# Tuning a minibinder against a divalent cation tolerance protein

A tryptophan, with its broad double ring, sits on one strand of the divalent cation tolerance protein from Hyphomicrobiales, close to a tyrosine and several glutamates. This protein is the target for a 68-residue minibinder. Every structure and every shift in binding described here is computed, not measured.

Target sequence: MADDTPVLVYSTFPDTASARAAAGVLVRERLAACVNMIPGMKSVYVWKGNVEENTEIVFIAKTMQTRSDAVMATIRKYHPYDEPALIVLPTAGGAQSFCDWIEEQVAG

Starting binder: GDIVIYRDGDKKYALFLVKEADRSRGASIIIEVSESSTDEEVEAWIRENYDEFKRVAEENPGAIIKVN

Computed backbone of the complex, before any changes:
């Protein structure tokens, strides 16, 4: 009866080693149905008073809302930042067969 | 922690994380290690050679290296 819906867990990684390790564990442990890793993202931010630019990897895990806390905990464990970007994005809906597939992949 | 030991298929890995005190800096490498080594042995070996692995991670972020 819980309102379990597909969500995207958004994060960013500085390199492929940690991103790949996190993505692999999430899928193998059935915490996420898949992970999209998109290299070449340019980030702009303020650090120690200066505007800086960096190249990072966009990390999007497709999962169910009830798994999202575990997904975020796993990402933290494999992440080289002390406070990584971690945002759960709700979905307004999706193609039924695709949403069903996500649920099937993370079902215990 | 700064050393995360995990398996992927039949292979064993150590993810070595060089963490900085802020949200926007850090680097990592993956080290493929012997499947016969215990997690404790792998962690001890990495800590014994910490400065070397830190230098490798900083100079080659994202690299996958194999020992042996």
């Amino acid at each position: 009866m819980a309102d379990d819906t597909p969500v995207l867990v958004y994060s960013t990684f500085p390199d492929t080693a940690s991103a790949r390790a996190a993505a692999g564990v999430l899928v193998r442990e059935r915490l996420a149905a898949c992970v999209n890793m998109i290299p070449g993202m340019k980030s702009v931010y303020v650090w120690k008073g200066n505007v800086e630019e960096n190249t990072e990897i966009v990390f999007i895990a497709k999962t169910m809302q009830t798994r999202s806390d575990a997904v975020m905990a796993t990402i933290r464990k494999y992440h080289p930042y002390d406070e990584p970007a971690l945002i759960v994005l709700p979905t307004a809906g999706g193609a039924q067969s695709f949403c069903d597939w996500i649920e099937e992949q993370v079902a215990g | 922690g700064d050393i995360v030991i995990y398996r992927d298929g039949d292979k064993k890995y150590a993810l070595f994380l060089v963490k900085e005190a802020d949200r926007s800096r850090g680097a990592s490498i993956i080290i493929e290690v012997s499947e016969s080594s215990t997690d404790e042995e792998v962690e001890a070996w990495i800590r014994e050679n910490y400065d070397e692995f830190k230098r490798v991670a900083e100079e080659n972020p994202g690299a996958i290296i194999k020992v042996n």

Each mutant is made from the best design so far, called the template, and compared with it. The first template has no reliable modelled position on the target.

1. What does D8P do in the binder's first strand? D8 has no dependable contacts to begin with. Computed binding stays about level, and the mutant is just as hard to place.

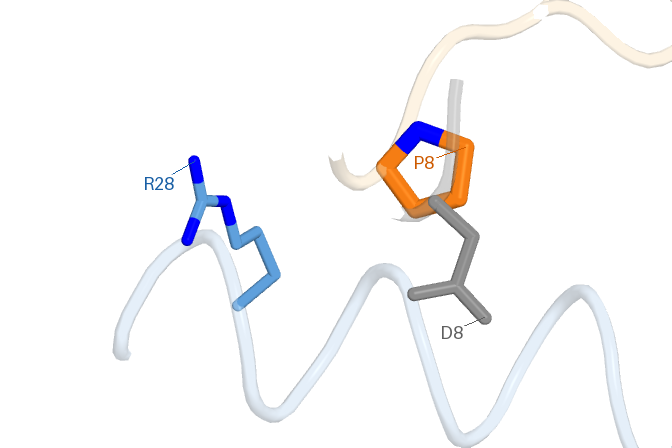
D8P near target R28, with the old side chain gray, the new one orange and target residues blue. Only one of the repeated predictions is pictured each time, with dashes for its possible hydrogen bonds; the text follows the consensus of the predictions, so the two can differ.

2. Does the hydroxyl removed by Y6F matter? Y6, on the same strand, has no established partner. The mutant ranks about the same and remains unplaced, so this says little about the hydroxyl.

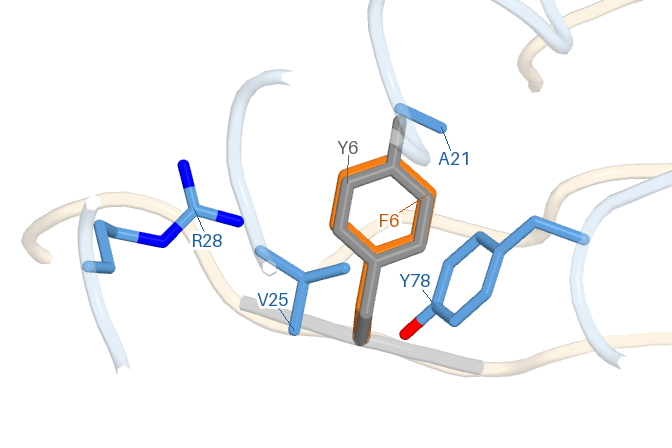
Y6F with target A21, V25, R28 and Y78.

3. What about R23K, which exchanges positive side chains in a loop? R23 has no known contacts yet. Predicted binding hardly moves. K23 does settle against target D82 and E83, with backbone hydrogen bonds to both and a salt bridge to E83, but the change is not kept.

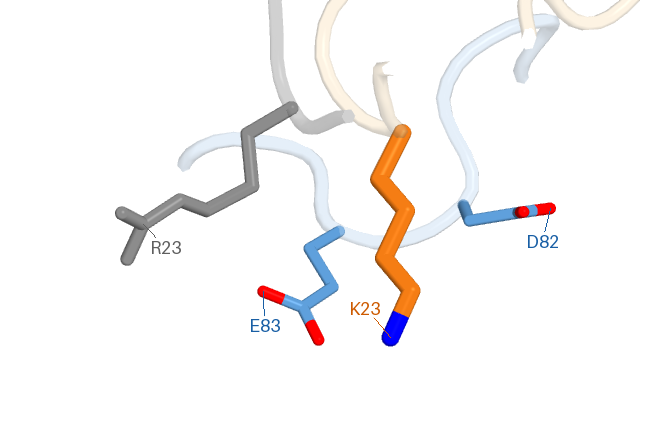
R23K with target D82 and E83, the old binder laid onto the new pose.

4. How does P61L affect another loop? With the template unplaced, P61 has no assigned partner. The mutant is a poorer predicted binder and is also unplaced. Proline's rigidity may help shape this loop.

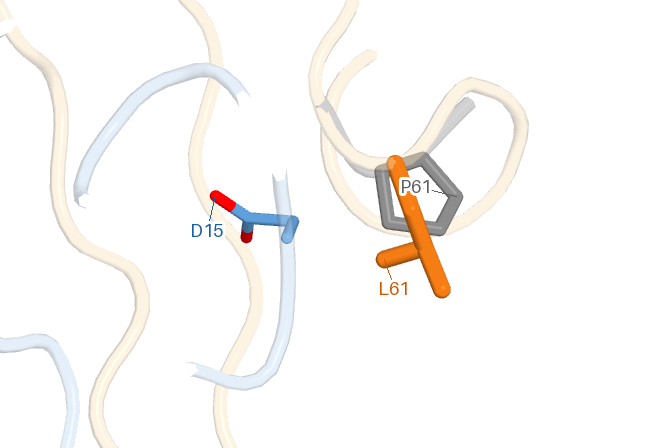
P61L beside target D15.

5. Can the third strand take I29L, which moves a side-chain branch? I29 has no reliable contacts either. Computed binding goes down, with no clear pose to explain why.

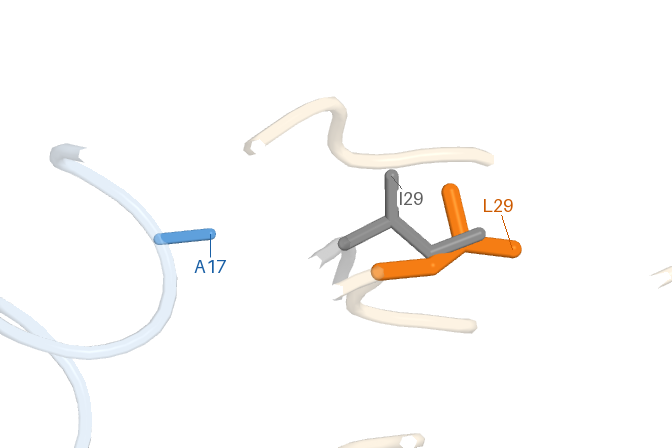
I29L beside target A17.

6. What happens when K19L trades a loop's charge for a hydrocarbon? K19 has no defined partner. This mutant ranks worse, and its position is too uncertain to suggest a cause.

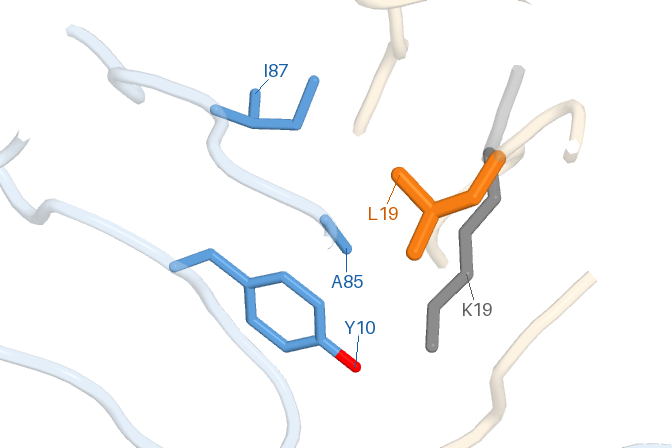
K19L with target Y10, A85 and I87, the old binder laid onto the new pose.

7. And D22H, further along that loop? D22 likewise has no dependable contacts. Computed binding rises sharply, and the mutant becomes the template. H22 lies against target Y45 and W47 and hydrogen bonds to target E52. Histidine probably suits this spot because it offers both a flat ring for the aromatics and a donor for the glutamate, which aspartate would tend to repel.

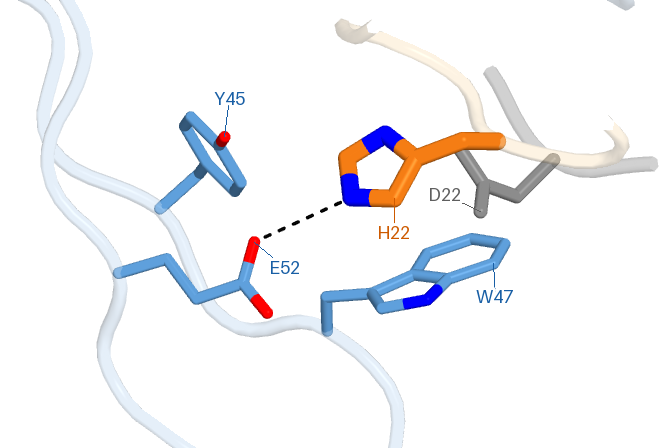
D22H with target Y45, W47 and E52.

8. How do R23P and S24K fare together? R23 rests on target W47 and E83, while S24 rests on target Y45 and hydrogen bonds through its backbone to target N54 and Y81. The mutant is a better predicted binder, and both changes carry forward. P23 stays on W47, and K24 keeps the serine's contacts while adding a salt bridge to target E56. The new charge pair or a stiffer loop could be responsible, but their effects cannot be separated.

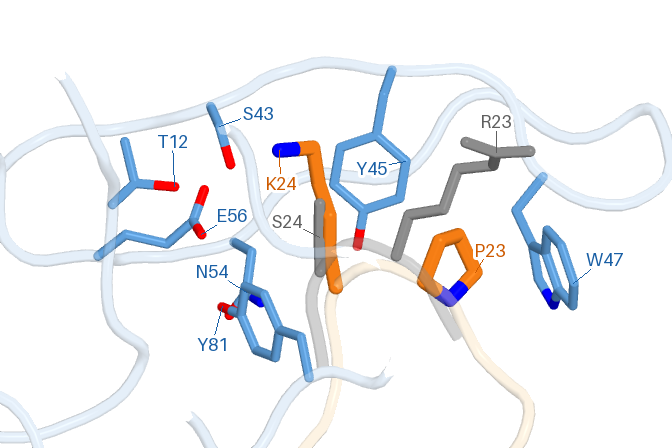
R23P and S24K with target Y45, W47, N54, E56 and Y81.

9. What does L17Y do to the second strand? L17 nestles against target Y78, H79 and P80. Computed binding falls steeply. Y17 keeps those neighbours and adds a hydrogen bond to the backbone of target K77, but binder S28 loses its packing against target S18, and binder P61 against target D15. The larger ring seems to lever the binder away elsewhere.

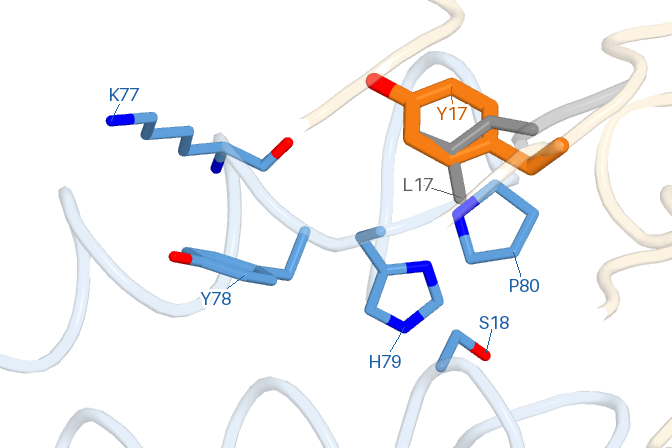
L17Y with target S18, K77, Y78, H79 and P80.

10. Does the single carbon removed by I29V count? I29 only grazes target A17. The mutant ranks worse. V29 has no steady contact, binder L15 leaves target A17 and A21, and binder K24 loses its backbone bond to target Y81. Since leucine also fared worse here, isoleucine's particular shape may support the binder's sheet.

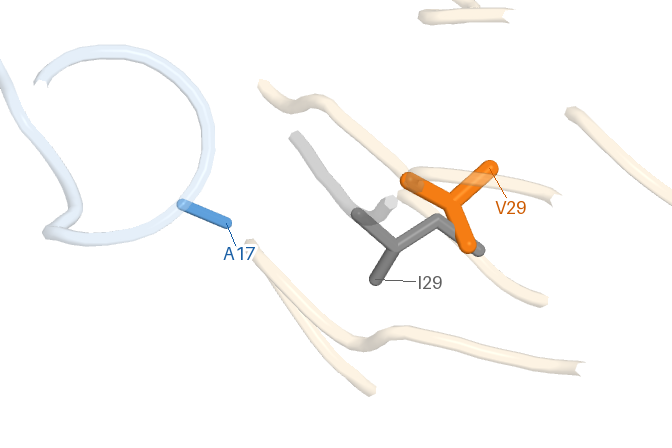
I29V beside target A17.

11. What if D8Y puts a ring in the first strand? In this template, D8 lies against target R28 and forms a salt bridge with it. The mutant is a much poorer predicted binder and can no longer be placed reliably. The charge pair likely anchors this edge. D8P may have been neutral because there was no settled interface to disturb.

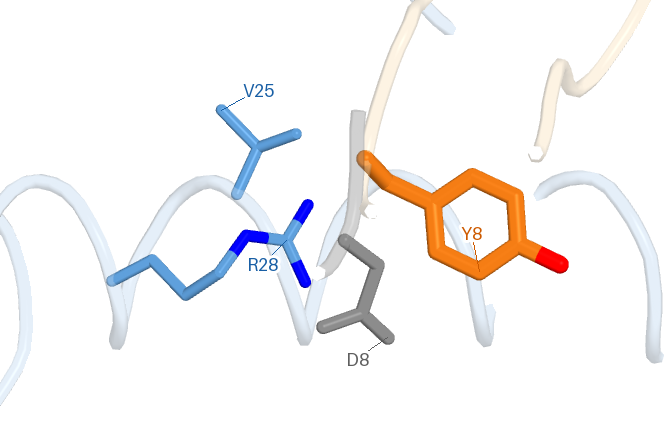
D8Y with target V25 and R28, the mutant laid onto the template's pose.

12. What comes of K24A with R25N? K24 touches target Y45, N54 and Y81 and pairs with target E56, while R25 pairs with target E52. Computed binding drops a long way. A24 keeps the packing and backbone bonds, N25 merely brushes N54 and Y81, and both salt bridges vanish. New hydrogen bonds from binder K19 and E20 do not compensate. Losing positive charge beside an acidic patch is a plausible cause, though neither change can be singled out.

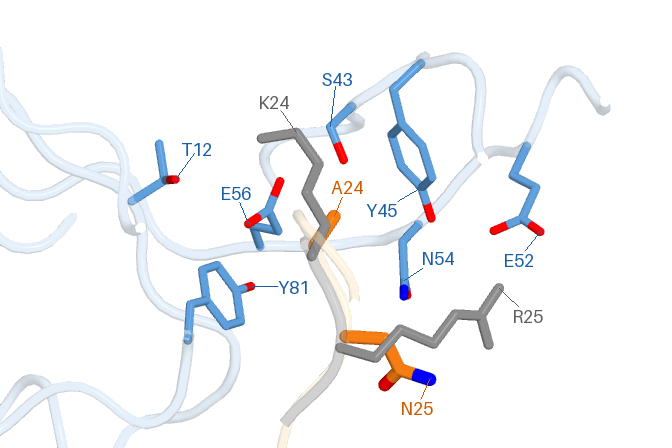
K24A and R25N with target Y45, E52, N54, E56 and Y81.

13. Can histidine stand in for tyrosine in Y6H? Y6 now sits against target A21 and Y78. The mutant ranks far worse. H6 scarcely reaches either residue, suggesting that its smaller, more polar ring covers this hydrophobic surface poorly.

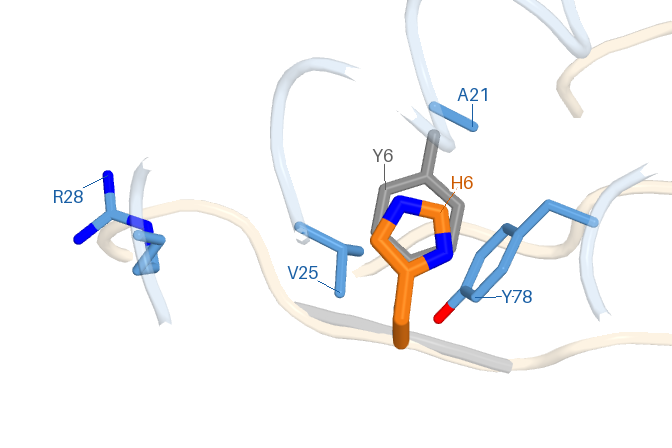
Y6H with target A21, V25, R28 and Y78.

14. How does the fourth strand respond to I64A? I64 makes only glancing contact with target R20. Predicted binding goes down heavily, and the pose becomes uncertain. So small a contact hardly explains that, and I64 may instead brace the binder's own fold.

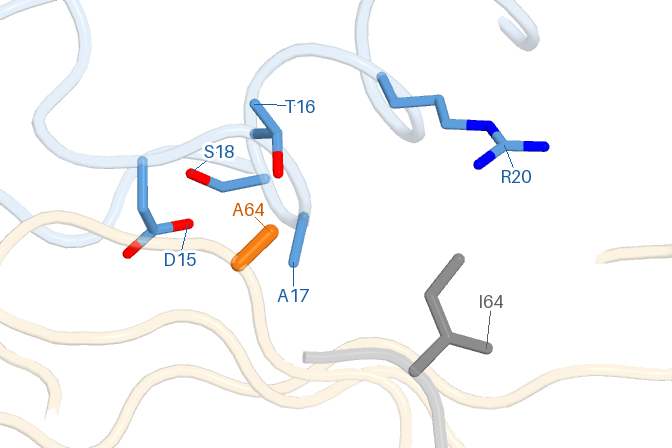
I64A with target D15, T16, A17, S18 and R20, the mutant laid onto the template's pose.

15. What does E20S do in the loop that carries H22? E20 just skims target D82. The mutant ranks better and takes over as template. S20 also only skims D82, but the loop rearranges. Binder K19 gains a salt bridge to D82 and a hydrogen bond to the backbone of target H79, and binder P23 bonds backbone to backbone with D82. Meanwhile binder K24 lets go of target Y45, N54 and E56, so that salt bridge is not indispensable. Removing a negative charge probably eases the approach to D82.

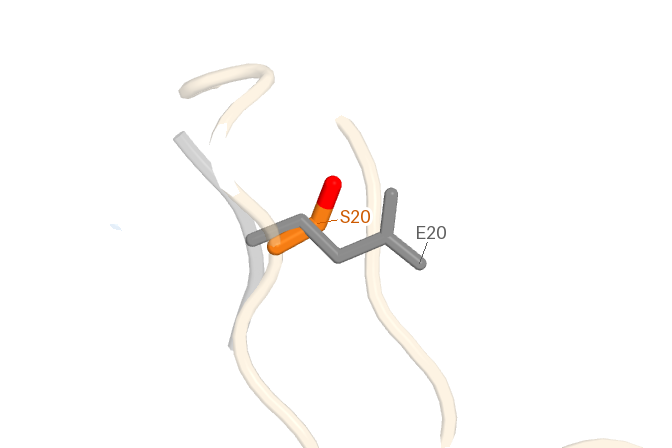
A close-up of E20S.

16. What happens when P23R restores the original arginine? P23 rests on target W47 and E83, with backbone bonds to target D82 and E83. Computed binding goes up, and the change is kept. R23 lies against target Y45 and Y81 and takes up the salt bridge to E56. Binder S20 now bonds backbone to backbone with target P80 and D82, and binder A21 bonds to D82 through its backbone. Binder K19 gives up its recent bonds, and H22 leaves Y45. Arginine's value seems to depend on its neighbours, since it now fills a place that K24 has vacated.

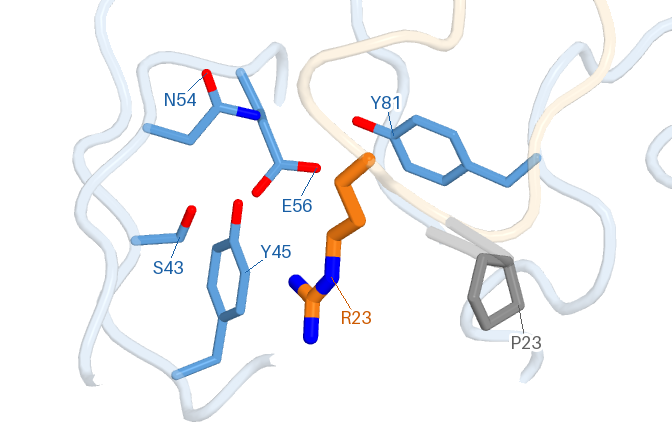
P23R with target S43, Y45, N54, E56 and Y81, the old binder laid onto the new pose.

That last mutant is the best overall. With the net changes E20S, D22H and S24K, it is a far better predicted binder than the start and has a confidently modelled interface.

Final binder: GDIVIYRDGDKKYALFLVKSAHRKRGASIIIEVSESSTDEEVEAWIRENYDEFKRVAEENPGAIIKVN

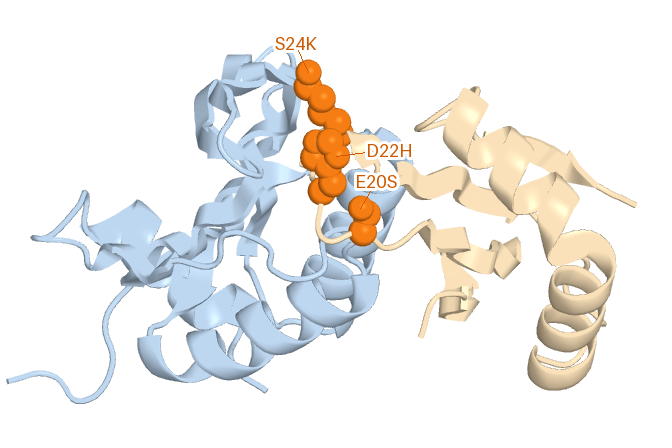
The final complex, with the target pale blue, the binder pale orange and side chains that differ from the start as orange spheres.

The predictions favor a binder that covers two areas of this target. On the helical side, its strands supply hydrophobic side chains: V4, Y6, L15 and L17 surround target Y78, and I30 meets target A17. Position 6 does better with tyrosine's larger ring than with histidine, and position 17 with compact leucine than with tyrosine. An acid at position 8 pairs with target R28, while binder S28 hydrogen bonds to target D15 and S18.

In the other area, the favored loop offers histidine at 22 for target W47 and E52, arginine at 23 for target Y45, Y81 and E56, and lysine at 24 beside E52. A small, neutral residue at 20 accompanies backbone bonds to target P80 and D82. The predictions argue against acids at binder positions 20 and 22, against removing the positive charges at 24 and 25 together, and against trimming I29 or I64, which appear to matter despite making little contact with the target.